Designing a minibinder against a tyrosinase copper-binding domain

A lone tryptophan stands out among the phenylalanines, histidines and arginines of our site. It belongs to the target, a tyrosinase copper-binding domain-containing protein from Bacillales.

Target sequence: MGMGERSGDGLEFLEFHRDFLKRSLKWYEAQGQNPRLVEPWSSIPLEIKRHPRWSRRLQDAENRITRNLASFKSADELGRYLLTSSLHDAIHVFGSEVLNDTDFGRISLAPRSTLFYNWHGLIDNWWKQIEG

Starting binder, 75 residues: KKLKLSKEQRAFLGALLEDTTVEEVKEFMEMMGIDDDDVKEEILELASSPEGRAQIKAFAADNPREVKKAKTYMS

In silico complex, binder last:
């Protein structure tokens, strides 16, 4: 498929979501919701990794990011890998099913879900670790 | 007059309109921080009518890569 294959796609993905998080967190705070619920995950929840379709390839992707982040030459390479490994999409799909949050799995309305902020906050923290 | 959305905006709208109500579109624009009244009005006009949705669906059929990219970014 075409997502994540071109140079620059990964950085664009990361930049889009960092900007989106800034705006959607402002919206979320304006709703008067509990800010602890939207803090970044520290790691991908074990419950999601127990999903029947969690694969060795997905586990390898998580391991590369969390244990060998230096192997990514740039933020663009990290962002492209999140897309080409399917890790980004898998967390949305499996998380929605395992944690019973249909908004998290919907394309257009994931930001209604606190899980959106938890997941993309974690992704953004990985990006921050690469940034000089 | 100011009825033309950018290609990127139409791709996002194409992805958005597949399974949303008008009220959900309004909520999405708030979550995205869209504050240009002319852009918001045009998006709502397109989202509120069968003709507008058909126009965007035809765009999506002609531009599948852009719509897939928008779907990836919206999730």
């Amino acid at each position: 498929m075409g997502m994540g294959e071109r140079s620059g796609d990964g950085l664009e993905f990361l930049e889009f979501h960092r900007d989106f998080l800034k705006r959607s967190l402002k919206w979320y705070e304006a709703q008067g919701q509990n800010p602890r619920l939207v803090e970044p995950w520290s790691s991908i929840p074990l419950e999601i990794k127990r999903h029947p379709r969690w694969s060795r390839r997905l586990q390898d992707a998580e391991n590369r990011i969390t244990r060998n982040l230096a192997s990514f030459k740039s933020a663009d390479e990290l962002g492209r890998y999140l897309l080409t490994s399917s890790l980004h999409d898998a967390i949305h799909v499996f998380g929605s099913e395992v944690l019973n949050d249909t908004d998290f799995g919907r394309i257009s309305l994931a930001p209604r879900s606190t899980l959106f902020y938890n997941w993309h906050g974690l992704i953004d923290n990985w990006w921050k670790q690469i940034e000089g | 007059k100011k009825l033309k959305l950018s290609k990127e905006q139409r791709a996002f709208l194409g992805a958005l309109l597949e399974d949303t109500t008008v009220e959900e579109v309004k909520e999405f624009m708030e979550m995205m921080g869209i504050d240009d009244d002319d852009v918001k009005e045009e998006i709502l006009e397109l989202a509120s009518s069968p003709e507008g949705r058909a126009q965007i669906k035809a765009f999506a059929a002609d531009n599948p890569r852009e719509v897939k990219k928008a779907k990836t970014y919206m999730s």

All structures and outcomes here are computed from a structural model, so they are plausible but unmeasured. Each round edits the baseline, meaning the best design so far.

1. Does changing glutamate 27 to tyrosine improve predicted binding? In binder helix 2, the glutamate rests against target Trp27 and forms a salt bridge with Arg112. No, binding is worse in the model, and the baseline stays. The tyrosine cannot be placed reliably, so blaming the lost charge pair is only an inference.

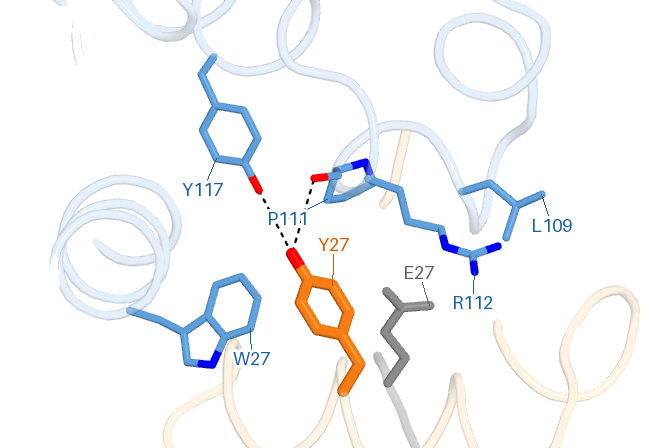
Glutamate 27 (gray) to tyrosine (orange), with target Trp27 and Arg112 in blue. Here and below, any dashes link polar atoms that lie close in one sampled model; the description keeps to bonds found in a majority of the models.

2. Is changing arginine 65 to histidine expected to loosen the binder's hold? This helix 5 arginine sits near another positive charge, target Arg6. No, the modelled hold is about the same, and the edit is dropped. Histidine only grazes target Met1, Met3 and Arg6, and the repulsion it relieves is probably minor.

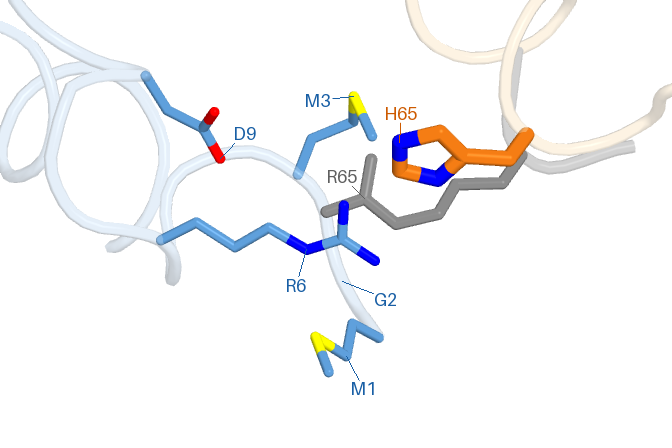
Arginine 65 to histidine, near target Met1, Met3 and Arg6.

3. Which way does computed affinity move with threonine 20 to asparagine, glutamate 24 to arginine and tyrosine 73 to lysine? The loop threonine brushes target Arg106 and Ser108, the glutamate pairs with target Arg106, and the tyrosine hydrogen-bonds to target Glu12 while touching Phe13 and Phe16. Upward, the model predicts, and all three join the baseline. Binder Lys73 forms a salt bridge with target Glu12, binder Arg24 lies against target Leu109 and Arg112, and the asparagine finds no steady partner. The new bridge may help, but no edit is tested alone.

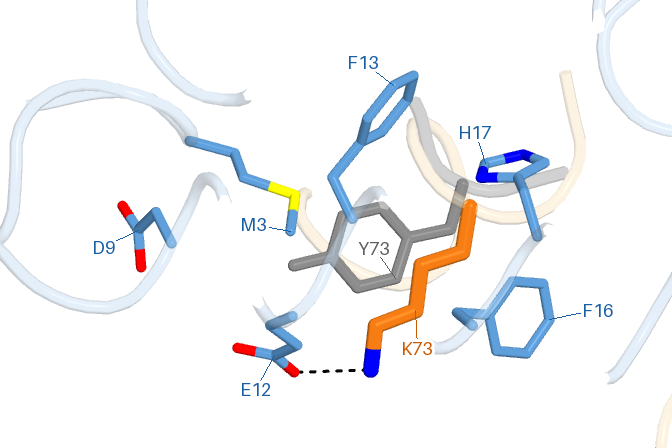
Tyrosine 73 to lysine, beside target Glu12, Phe13, Phe16 and His17.

4. Is changing alanine 15 to isoleucine predicted to help or hurt binding? The alanine, in helix 1, has no lasting target contact. It helps, by prediction, and the edit is kept. Isoleucine reaches target Ser108, while binder Asn20 gains a hydrogen bond to that serine's backbone. The larger side chain probably fills space beside the target loop.

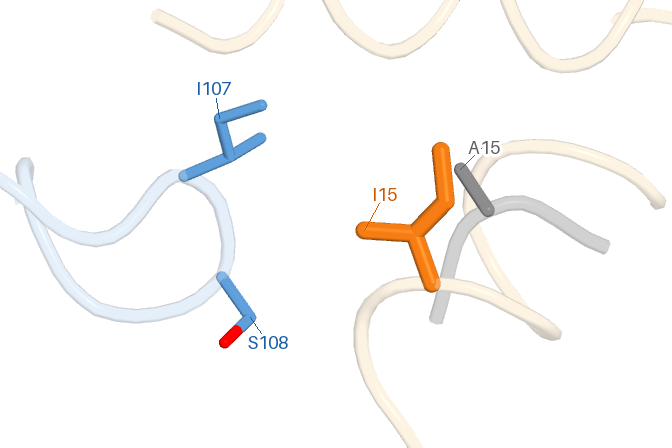
Alanine 15 to isoleucine, beside target Ile107 and Ser108.

5. Does changing lysine 73 to phenylalanine strengthen modelled binding? The lysine pairs with target Glu12 and touches Met3 and Phe16. No, computed binding is worse, so lysine stays. The ring keeps those neighbours and adds target Phe13, but that packing apparently cannot replace the salt bridge.

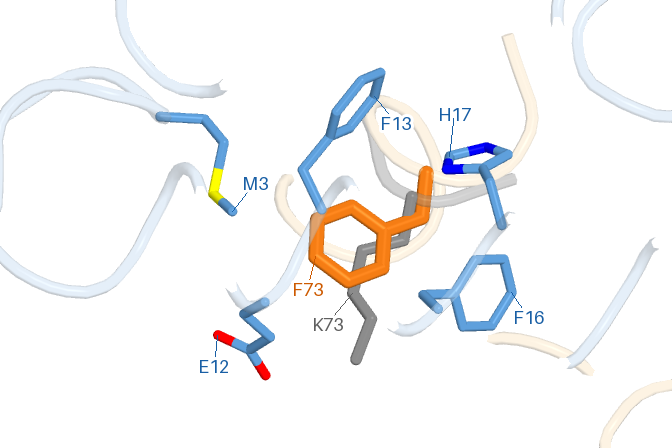
Lysine 73 to phenylalanine, among target Met3, Glu12, Phe13 and Phe16.

6. Does changing asparagine 20 to lysine weaken the computed hold? The asparagine hydrogen-bonds to the backbone of target Ser108. No, the predicted hold is about level, and the baseline stands. Lysine finds no stable partner, but new packing elsewhere, including binder Met31 against target Pro111, may compensate.

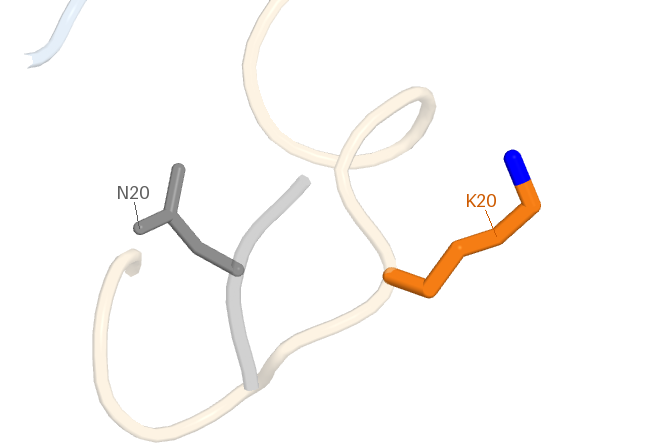
Asparagine 20 to lysine, with the old binder overlaid on the new pose and no target residue near enough to draw.

7. Where does predicted affinity go with glutamate 8 to isoleucine, aspartate 19 to tyrosine and lysine 69 to methionine? The glutamate lies near like-charged target Glu12, with which the lysine pairs; the aspartate bonds to target Arg106 and Ser108. Sharply downward in the model, and none is kept. Isoleucine makes no steady contact, tyrosine skims target Ser108, and methionine touches target Met3, Asp9 and Glu12. Lost charge pairing is a likely cause, though the edits cannot be separated.

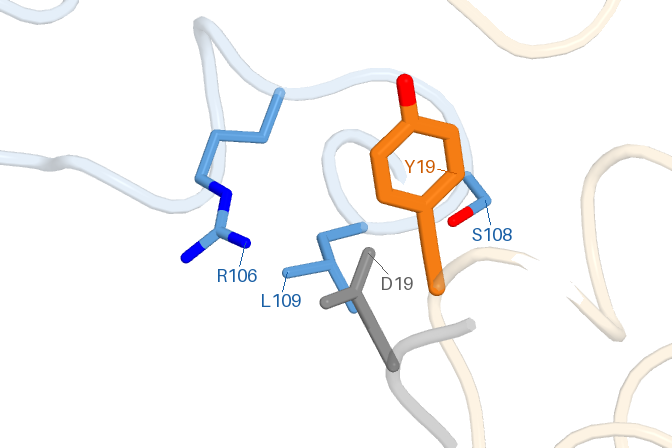
Aspartate 19 to tyrosine, by target Arg106, Ser108 and Leu109.

8. Would a variant with arginine 65 to lysine, threonine 72 to alanine and serine 75 to arginine be predicted to bind more tightly or more weakly than the baseline? The arginine neighbours target Arg6, the threonine touches target Met3 and Leu83, and the terminal serine's backbone bonds to target His17, His88 and His120. More weakly, the model says, so the baseline holds. Binder Arg75 keeps those bonds and pairs with target Asp89, while the lysine has no steady contact and the alanine loses target Leu83. That lost packing may contribute.

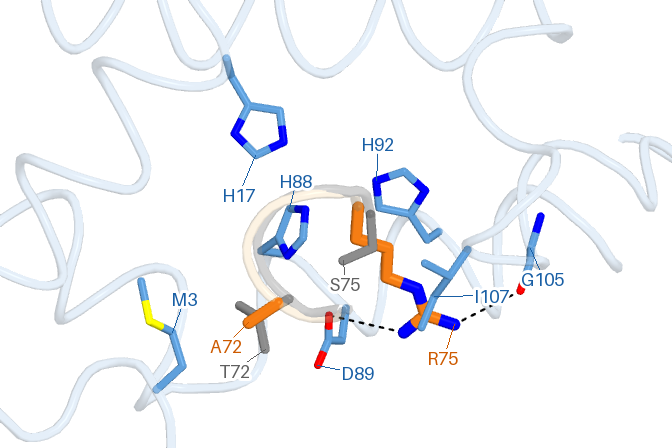
Serine 75 to arginine and threonine 72 to alanine, with target Met3, His17, His88 and Asp89.

9. Does changing asparagine 20 to arginine improve on that backbone bond to target Ser108? No, expected binding stays about the same, and asparagine remains. Arginine bonds to target Ser108 and touches Leu109, but binder Asp19 loses its bonds to target Arg106 and Ser108. Gains and losses seem to cancel.

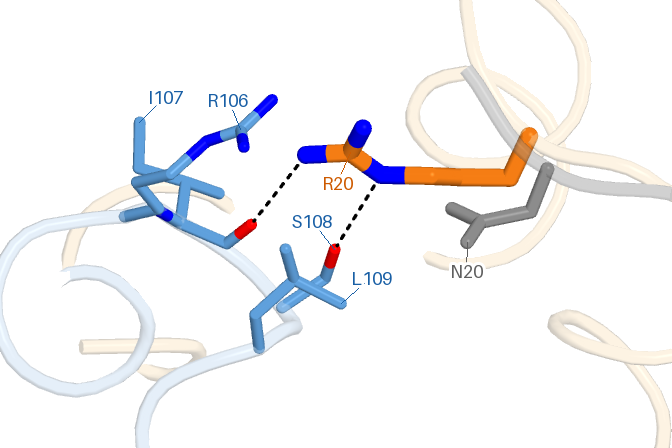
Asparagine 20 to arginine, with the old binder overlaid on the new pose, by target Arg106, Ser108 and Leu109.

10. Does changing phenylalanine 12 to tyrosine reduce the predicted hold? This helix 1 ring leans on target Phe16. No, the computed hold is much the same, and the edit is set aside. Tyrosine hardly reaches target Phe16, suggesting that this contact contributes little.

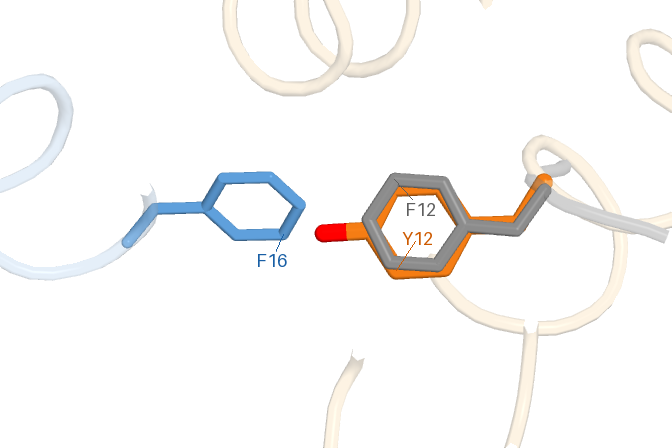
Phenylalanine 12 to tyrosine, beside target Phe16.

11. Which way does glutamate 27 to tyrosine shift modelled affinity on the present baseline? The glutamate now only brushes target Trp27. Upward; predicted affinity rises, and tyrosine is carried forward. Its ring settles against that tryptophan. Unlike in round 1, there is no salt bridge with target Arg112 to give up, which may explain the reversal.

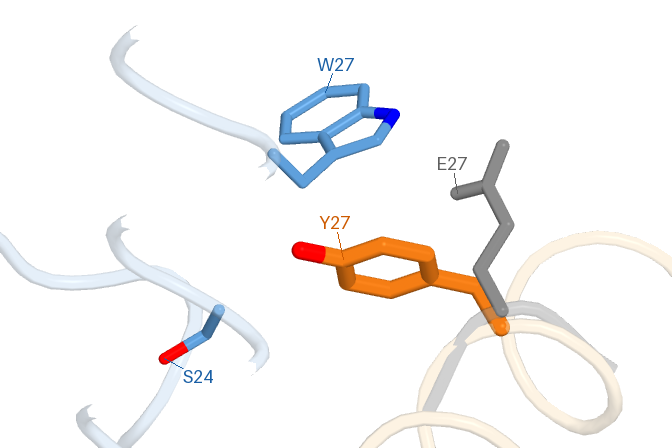
Glutamate 27 to tyrosine, beside target Ser24 and Trp27.

12. Would methionine 31 to phenylalanine, lysine 68 to arginine and lysine 73 to phenylalanine together leave predicted binding stronger or weaker? The methionine nestles among target Phe20, Arg23 and Ser24; the lysines respectively graze target Met1 and Met3 and pair with target Glu12. Far weaker, by prediction, and all are discarded. Binder Phe31 retains packing only with target Phe20, the arginine has no steady partner, and binder Phe73 loses the salt bridge. Only that last edit has been tested alone, also unfavourably.

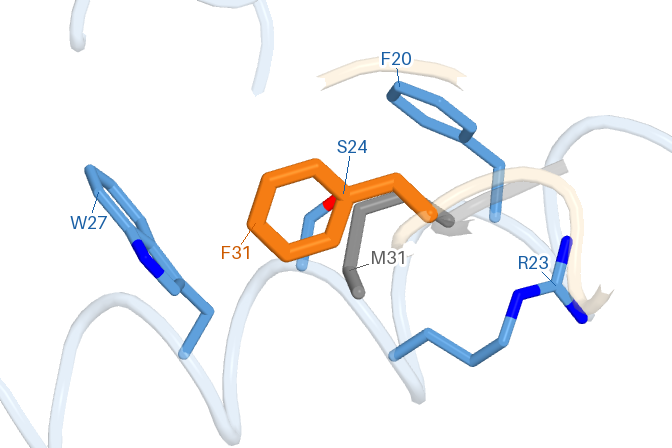
Methionine 31 to phenylalanine, among target Phe20, Arg23, Ser24 and Trp27.

13. Is changing aspartate 19 to asparagine expected to help binding? This helix 1 aspartate pairs with target Arg106, hydrogen-bonds to Ser108 and touches Leu109. No, modelled binding is far worse, so aspartate stays. Asparagine keeps only target Leu109. Since the shapes are so similar, the negative charge probably makes the difference.

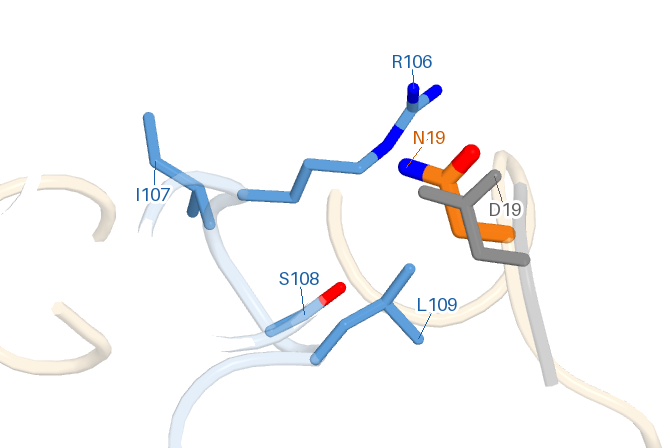
Aspartate 19 to asparagine, by target Arg106, Ser108 and Leu109.

14. Do asparagine 20 to tyrosine, glycine 33 to glutamine and methionine 74 to valine loosen the modelled hold? The asparagine bonds to target Ser108, the loop glycine skims target Arg23, and the methionine rests on target Ile107. Yes, the predicted hold is greatly reduced, and the baseline stays. The model finds no dependable arrangement, so contacts cannot tell us why.

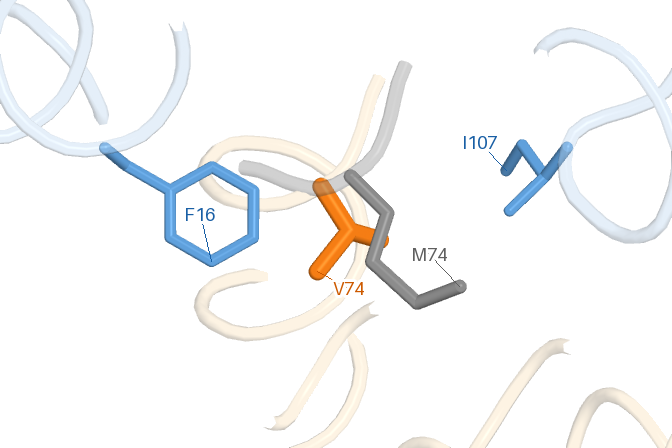
Methionine 74 to valine, with target Phe16 and Ile107.

15. In which direction does threonine 72 to valine move predicted affinity? The threonine, in helix 5, touches target Met3 and Leu83. Neither; computed affinity is about unchanged, and threonine remains. The similarly shaped valine keeps both neighbours, so the hydroxyl appears dispensable.

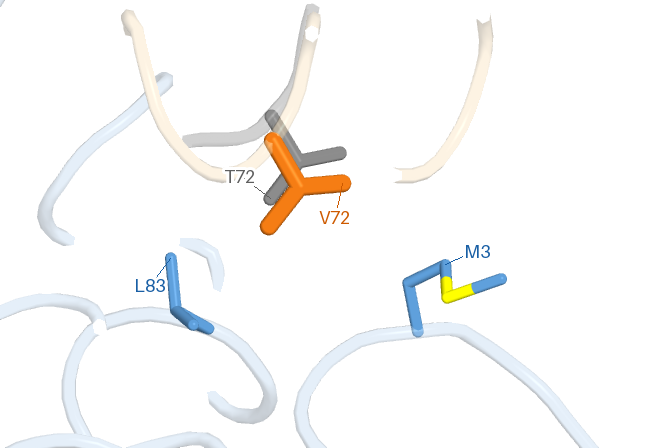
Threonine 72 to valine, beside target Met3 and Leu83.

16. With lysine 68 changed to tyrosine, would computed binding be tighter or looser than the baseline's? This helix 5 lysine lightly touches target Met1 and Met3. Far looser in the model, so lysine stays. Tyrosine lies against target Gly2 and Met3 and bonds to the latter's backbone, while binder Leu16 leaves target Ser108. These contacts do not explain so large a drop.

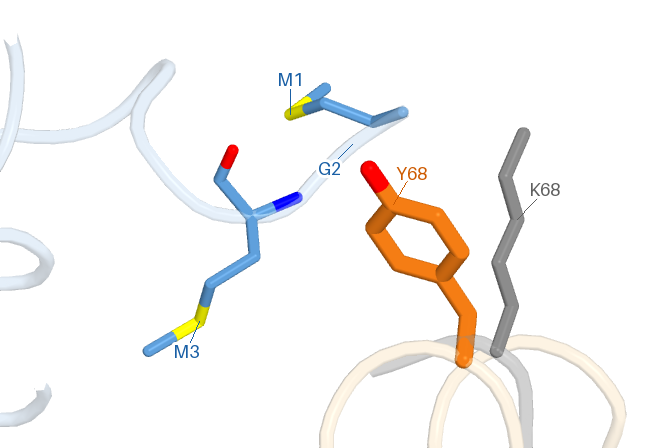
Lysine 68 to tyrosine, by target Met1, Gly2 and Met3.

17. Does changing phenylalanine 28 to glutamate improve modelled binding? The helix 2 ring sits against target Pro111 and Arg112. Yes, predicted binding goes up, and the edit is kept. Glutamate still touches target Pro111, and binder Asn20 gains a hydrogen bond to target Arg112. An acid may suit this positive neighbourhood, although it forms no salt bridge.

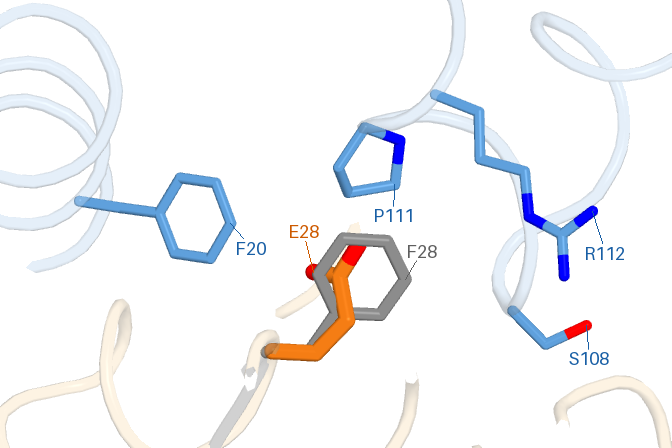
Phenylalanine 28 to glutamate, near target Phe20, Ser108, Pro111 and Arg112.

The best design overall comes from round 17 and carries Ile15, Asn20, Arg24, Tyr27, Glu28 and Lys73. It is predicted to bind far better than the start, with a confidently modelled interface.

Final sequence: KKLKLSKEQRAFLGILLEDNTVERVKYEMEMMGIDDDDVKEEILELASSPEGRAQIKAFAADNPREVKKAKTKMS

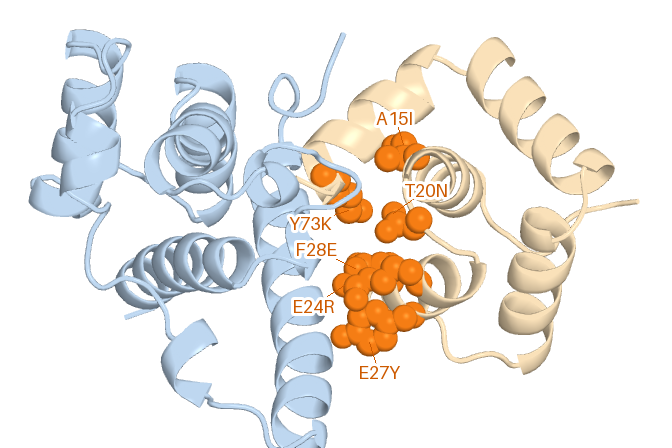
The final complex, with the target pale blue, the binder pale orange and side chains that differ from the start as orange spheres.

What, then, does this target want? At its loop from Arg106 to Leu109, the predictions favor an aspartate at binder position 19 and a branched hydrophobic side chain at 15. Opposite target Glu12, they favor lysine at 73. In binder helix 2, they favor glutamate at 28 and, where no salt bridge is sacrificed, tyrosine at 27 against the target's tryptophan.

Binder Met31 and Met32 cover target Phe20, binder Met74 meets target Ile107, and the binder's terminal backbone reaches the target histidines, though no round tests these alone. Binder position 72 accepts threonine or valine, and 20 tolerates several polar side chains. The predictions argue against neutralising binder position 19, putting phenylalanine at 73, or putting tyrosine at 68, even when the new ring adds contacts.